# Swap by swap: a nanobody against a Vibrio owensii protein

The target is a peptidoglycan-binding domain-containing protein from Vibrio owensii.

Target sequence, possibly a single domain: AMGNEIERATLSVGSRGDDVRELQLALNISPDGVFGSGDTLPALIEYQRDHKLTPDGVCGTSTWRSIECEVYGL

Starting nanobody, numbered sequentially along the chain: QVQLVESGGGLVQPGGSLRLSCAASGFLSPHRALSWVRQAPGEGFEWVSSIVGTGRTYDGDSAKGRFTTSRDDAKNTLYLQMSNLQPEDTGVYYCATGLGLVTPSRYDSWGQGTQVTVSS

Here is the predicted structure of the unmutated complex.
């Protein structure tokens, strides 16, 4: 992928890695890179509700788009 | 195109302080996130901190409690105030921007870096 069109992984409970760390930072929680049900899941659901997204606990295309606009300034 | 130029690196003793600057020129959205990244000799890139358009900062483990990231929008300059430096903070410090906050592989614009050496 090139430039602004890099496809992001869909994240959910059990996901690991740098994309999870990015999500956790955007959610203002500890960026340990592990998508757990204890903190990352409820924080994501809260973010989704606050931004009129489907609060399904899955960080897919719509949630990433919201983060890119609100957090990264894209 | 944005150009990023770091400065302020140097040699300091353990426990010392140093302030890095990153001058941005060219097109840069006022809301664009900017990041500090470092690379120790023989190591990969380590995300240090980021600042977003609202002024909120995000710190990696290495920066927490010791480094402060700030931005002067009038001067288009990003700063990293480092305190209580230790030998493990030695490396080349870069400022960068792109589609990620903590994922250097997603950054598309990088400065040339400024060397920080913490040694007795």
């Amino acid at each position: 992928a090139m430039g602004n069109e890099i496809e992001r992984a869909t994240l959910s409970v059990g996901s690991r890695g740098d994309d999870v760390r990015e999500l956790q930072l955007a959610l203002n929680i500890s960026p340990d890179g592990v998508f757990g049900s204890g903190d990352t899941l409820p924080a994501l659901i809260e973010y989704q509700r606050d931004h009129k997204l489907t609060p399904d606990g899955v960080c897919g295309t719509s949630t990433w788009r919201s983060i890119e606009c609100e957090v990264y300034g894209l | 195109q944005v150009q990023l130029v770091e400065s302020g690196g140097g040699l300091v003793q353990p426990g010392g302080s140093l302030r890095l600057s990153c001058a941005a020129s060219g097109f840069l959205s006022p809301h664009r996130a900017l990041s500090w990244v470092r690379q120790a000799p023989g190591e990969g890139f380590e995300w240090v901190s980021s600042i977003v358009g609202t002024g909120r900062t995000y710190d990696g483990d290495s920066a927490k409690g010791r480094f402060t990231t700030s931005r002067d929008d009038a001067k288009n300059t990003l700063y990293l105030q480092m305190s209580n430096l230790q030998p493990e903070d030695t490396g080349v410090y870069y400022c960068a921007t792109g589609l990620g906050l903590v994922t250097p592989s997603r950054y598309d614009s990088w400065g040339q870096g400024t060397q920080v050496t913490v040694s007795s």

Every structure and binding outcome here comes from prediction rather than measurement.

## R32K, V102F and R106Y

The starting nanobody has no reliable placement on the target, so its R32, V102 and R106 have no known partners. In the R32K, V102F and R106Y variant, predicted recognition is about the same. Two new aromatic rings in the CDR3 loop leave the placement unresolved, and the start remains the parent sequence.

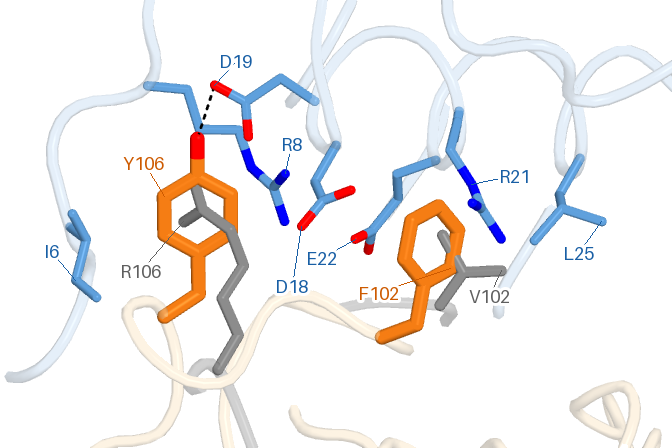
R106Y and V102F near target R8, D19 and L25, with old side chains gray, new ones orange and target residues blue. Each close-up shows one of several predicted models, with close polar atoms joined by dashes; some don't hold up in repeat predictions, and the text doesn't count them.

## Y58T, G100L and R106Y

The binder receives Y58T, G100L and R106Y, all at positions without established contacts. The predicted outcome is little change. The variant does settle, with T58 against target L25, L100 against target E22 and Y106 against target I6, but these contacts bring no clear gain and the swaps are dropped.

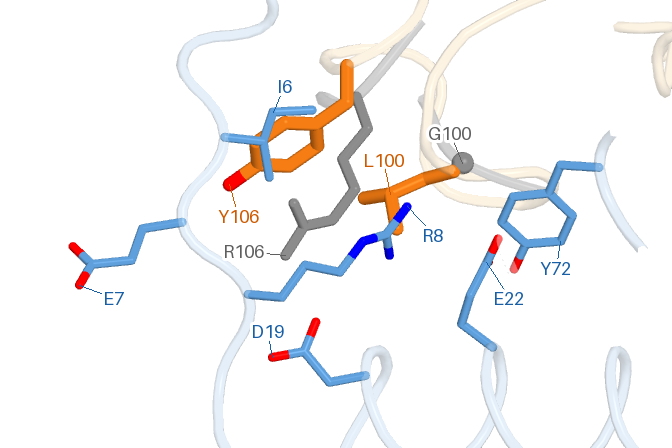
R106Y and G100L with target I6, R8 and E22.

## R32W, G100D and L101G

Applied to the same unplaced parent, R32W, G100D and L101G are predicted to be unfavorable for binding. No dependable pose emerges to explain why, and none is kept.

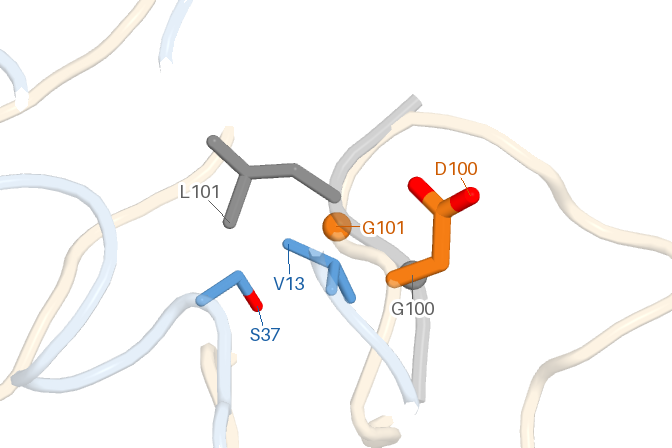
L101G and G100D near target V13 and S37, with the old binder laid onto the new pose.

## A33S, R56G and L101K

In the A33S, R56G and L101K variant, which alters all three binding loops, modelled recognition is poorer. Contacts are uncertain both before and after, so the cause is unclear. The parent stays.

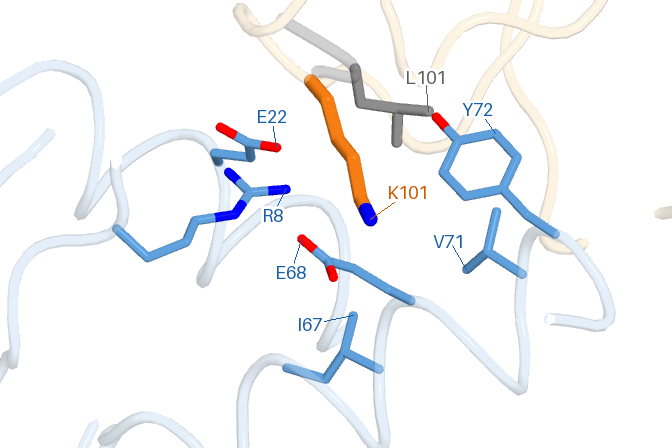
L101K with target E22, E68 and Y72.

## V52L

A single swap, V52L, lengthens a hydrophobic CDR2 side chain with no known partner. Predicted binding is essentially unchanged. The extra carbon does not settle the pose, and valine stays.

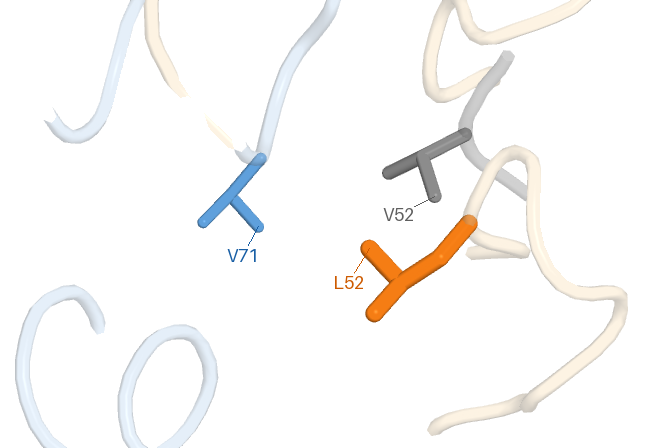
V52L beside target V71.

## V52A, L99R and V102Y

V52A, L99R and V102Y, again at positions without defined contacts, are predicted to be strongly favorable for binding. This variant becomes the parent sequence.

Binder R99 forms a salt bridge with target E68, rests against L74 and hydrogen-bonds through its backbone to R8. Binder Y102 lies against target D18, R21 and L25, its backbone bonding to E22, while binder A52 grazes target V71. Anchoring CDR3 plausibly drives the gain, though no single swap can take the credit.

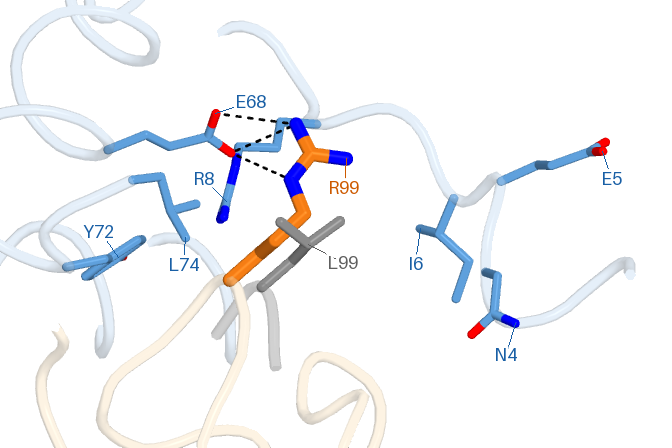
L99R with target R8, E68 and L74.

## R99L, G100S and R106K

In the parent, R99 pairs with target E68, G100 skims target R8, E22 and Y72, and R106 pairs with target D19 beside the like-charged R8. In the R99L, G100S and R106K variant, predicted recognition is far poorer.

The pose becomes unreliable, and the swaps are discarded. Losing a salt bridge while altering a flexible glycine may unsettle CDR3.

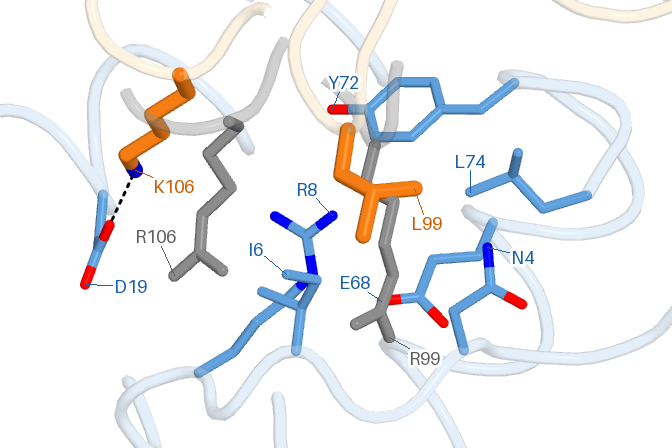
R99L and R106K with target R8, D19 and E68.

## A52L, G53S and Y107F

The binder takes on A52L, G53S and Y107F. Of the old residues, only A52 steadily reaches the target, brushing V71. The computed outcome is an improvement, and all three swaps carry forward.

Binder L52 now sits against target V71, while S53 and F107 make no lasting contact. Closer hydrophobic packing may help, although leucine here did nothing for the unplaced starting design.

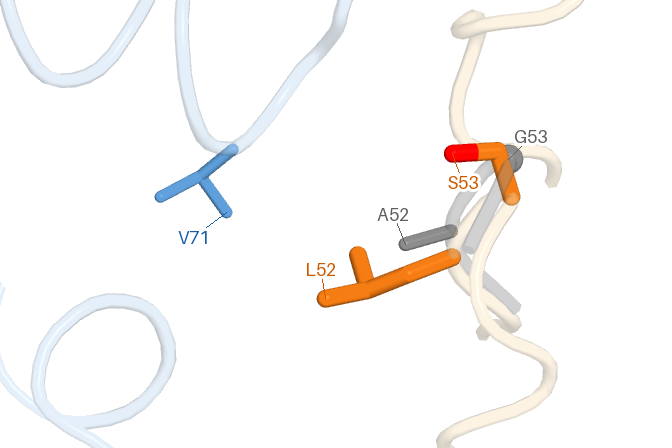
A52L and G53S beside target V71.

## H31N, R56Y and R99L

Binder H31 touches target G73, R56 hydrogen-bonds to target N28, and R99 reaches target M2, R8, E68 and L74. H31N, R56Y and R99L are predicted to be unfavorable, so the parent stands.

Y56 preserves the bond to target N28, but N31 makes only glancing contact. The salt bridge to target E68 disappears, as does binder R106's bond to the backbone of target I6. Any of these losses could contribute.

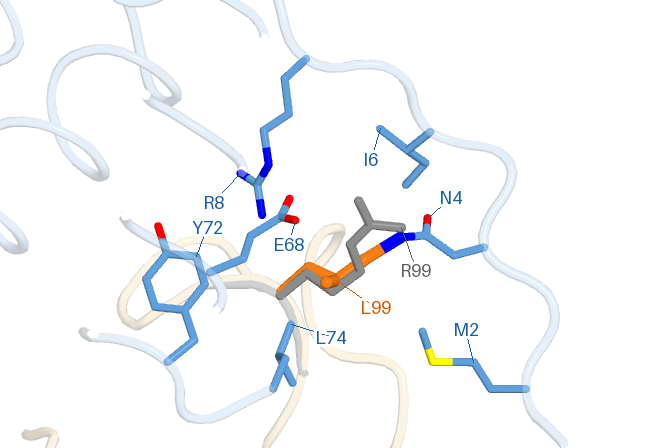
R99L with target M2, R8, E68 and L74.

## Y102A

The ring of binder Y102 covers target D18, R21 and L25. In the Y102A variant, predicted recognition is better, making it the new parent sequence.

The packing vanishes, but the backbone hydrogen bond to target E22 survives. Because this swap comes alone, it shows that the ring is dispensable in the model. Perhaps tyrosine crowds the loop or shields charged target residues from water.

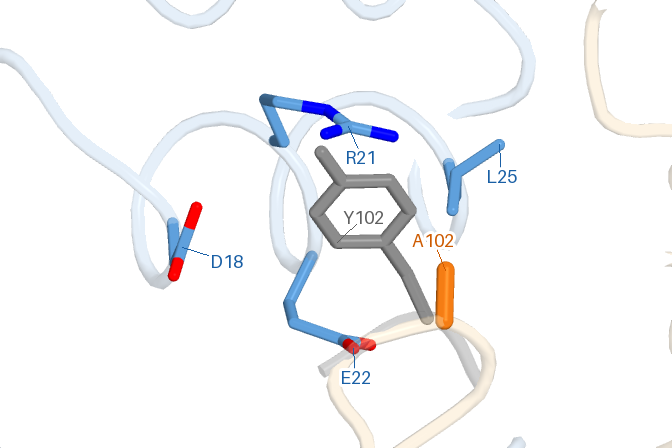
Y102A with target D18, R21, E22 and L25.

## Y58W, G100Q and L101A

Next come Y58W, G100Q and L101A. In the parent, Y58 and L101 both lean on target L25, L101 also meets target Y72 and E22, and G100 makes only light contact. The predicted outcome is a steep decline, and the swaps are dropped.

No trustworthy pose remains. Trimming L101 probably removes useful hydrophobic packing, and the two larger side chains may be hard to accommodate.

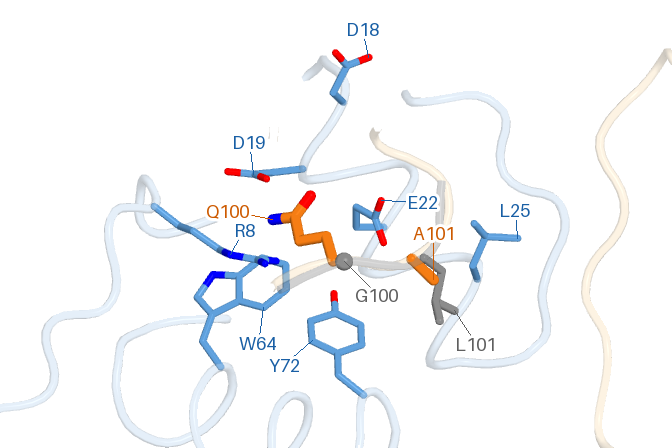
G100Q and L101A near target E22, L25 and Y72, with the variant laid onto the parent's pose.

## H31Y, R32N and A102K

Binder H31 brushes target Y72 and G73, R32 rests on target L74, and A102 bonds to target E22. H31Y, R32N and A102K are predicted to be strongly unfavorable and are not kept.

The nanobody adopts a different pose. Y31 meets target L25 and I29 through P31, N32 has no stable partner, and K102 grazes target Y72 and G73. The move suggests that the original fit cannot accept this combination.

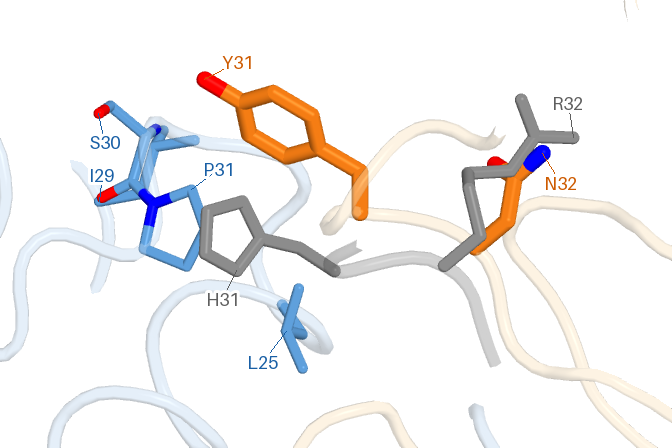
H31Y and R32N near target L25, I29, S30 and P31, with the old binder laid onto the new pose.

## L52T, Y58H and R99L

Binder L52 sits on target V71, Y58 sits on target L25, and R99 holds its salt bridge to target E68. In the L52T, Y58H and R99L variant, modelled recognition is better, and it becomes the parent sequence.

T52 still contacts target V71, while H58 touches target L25 and N28 and bonds to the L25 backbone. Binder S53 gains hydrogen bonds to the backbone of target E70 and V71, although binder R56 loses its bond to N28. L99 gives up the salt bridge but still touches target E68 and keeps its backbone bond to R8. The new CDR2 bonds may outweigh the losses, and arginine at 99 is evidently optional here.

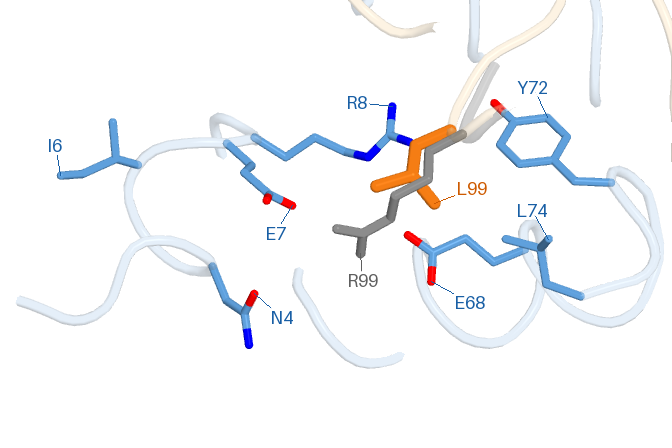
R99L with target R8, E68 and Y72.

## L34M, G100S and R106K

The binder receives L34M, G100S and R106K. Its L34 has no steady target partner, G100 skims target R8, E22 and Y72, and R106 lies on target R8 while pairing with D19. The predicted outcome is a decline, so the parent stays.

S100 gains a hydrogen bond to target E22, K106 retains the salt bridge, and binder L99 adds contacts. However, K106 no longer lies on target R8, and binder T103 loses contact with target D18. A subtle CDR3 rearrangement may cost more than the new contacts return.

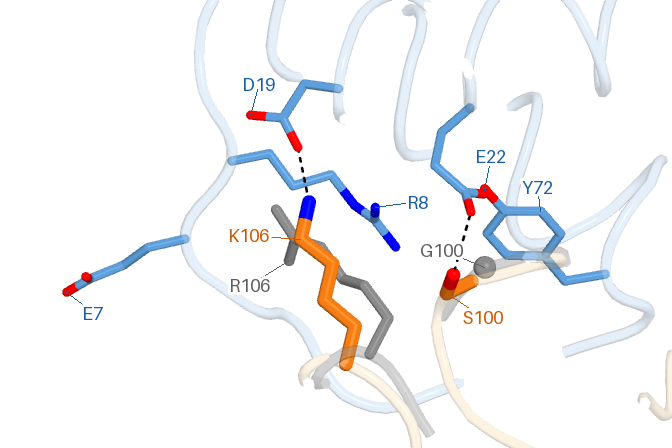
R106K and G100S with target R8, D19 and E22.

## A33I, R56A and G98S

Binder A33 bonds backbone to backbone with target Y72, R56 bonds to the backbone of target L25 and A26, and G98 grazes target Y72 and L74. A33I, R56A and G98S are predicted to be strongly unfavorable and are discarded.

The placement becomes uncertain. Added bulk near target Y72 could block close approach, while alanine cannot replace arginine's side-chain hydrogen bonds.

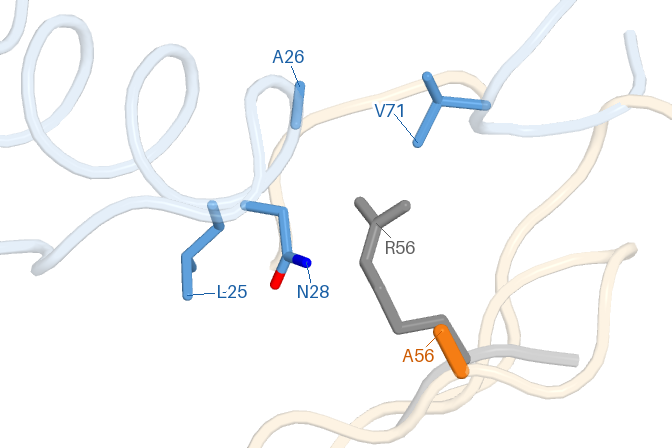
R56A near target L25, A26 and N28, with the variant laid onto the parent's pose.

## S53D, G100F and A102S

Binder S53 bonds to the backbone of target E70 and V71, while G100 and A102 sit at target E22. In the S53D, G100F and A102S variant, predicted recognition is far poorer, and the parent is retained.

No convincing pose is found. Aspartate probably suits backbone carbonyls beside an acidic residue poorly, and phenylalanine may not fit where glycine does.

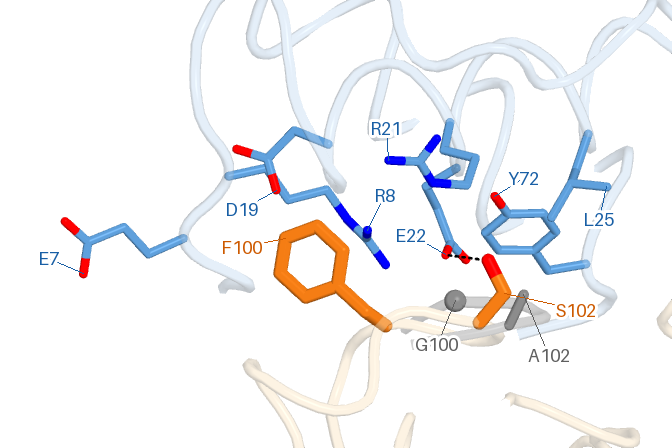
G100F and A102S with target R8, E22 and Y72.

## The resulting design

The best design overall is the L52T, Y58H and R99L variant. It differs from the start by V52T, G53S, Y58H, V102A and Y107F, and has a confidently modelled interface and far better predicted binding.

Final sequence: QVQLVESGGGLVQPGGSLRLSCAASGFLSPHRALSWVRQAPGEGFEWVSSITSTGRTHDGDSAKGRFTTSRDDAKNTLYLQMSNLQPEDTGVYYCATGLGLATPSRFDSWGQGTQVTVSS

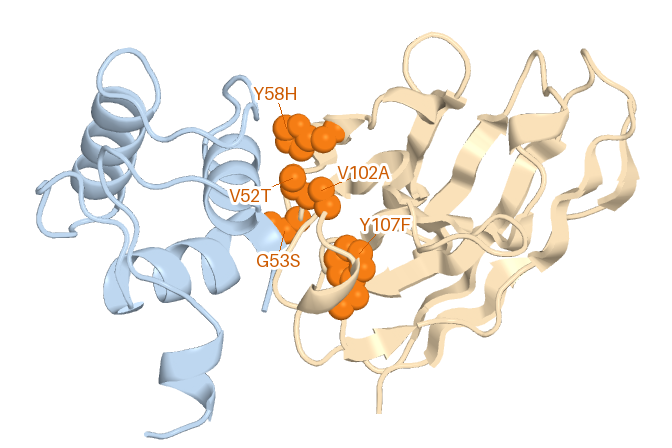
The final complex, with the target pale blue, the binder pale orange and side chains that differ from the start as orange spheres.

## What this target wants from a binder

The predictions favor close backbone contact supported by modest hydrophobic packing. In CDR3, binder L101, A102 and T103 offer their backbone to target E22, with alanine preferred over tyrosine at 102. Leucine at 101 covers target L25 and Y72, and arginine at 106 pairs with target D19. Position 99 bonds to target R8 through its backbone and can hold leucine or arginine, depending on the other swaps.

In CDR2, the favored side chains can hydrogen-bond. Serine at 53, arginine at 56 and histidine at 58 all engage the target's backbone, while threonine at 52 rests on target V71. Elsewhere, the binder's small A33 fits against target Y72, its S29 and R32 meet target G73 and L74, and its framework W47 lies on target L25.

The predictions argue against bulk at binder position 33, an acid at 53, and stripping the side chain from 56 or 101. No variant replacing G100 improves on its parent either. These warnings all come from grouped swaps, so each is a lead rather than a firm rule.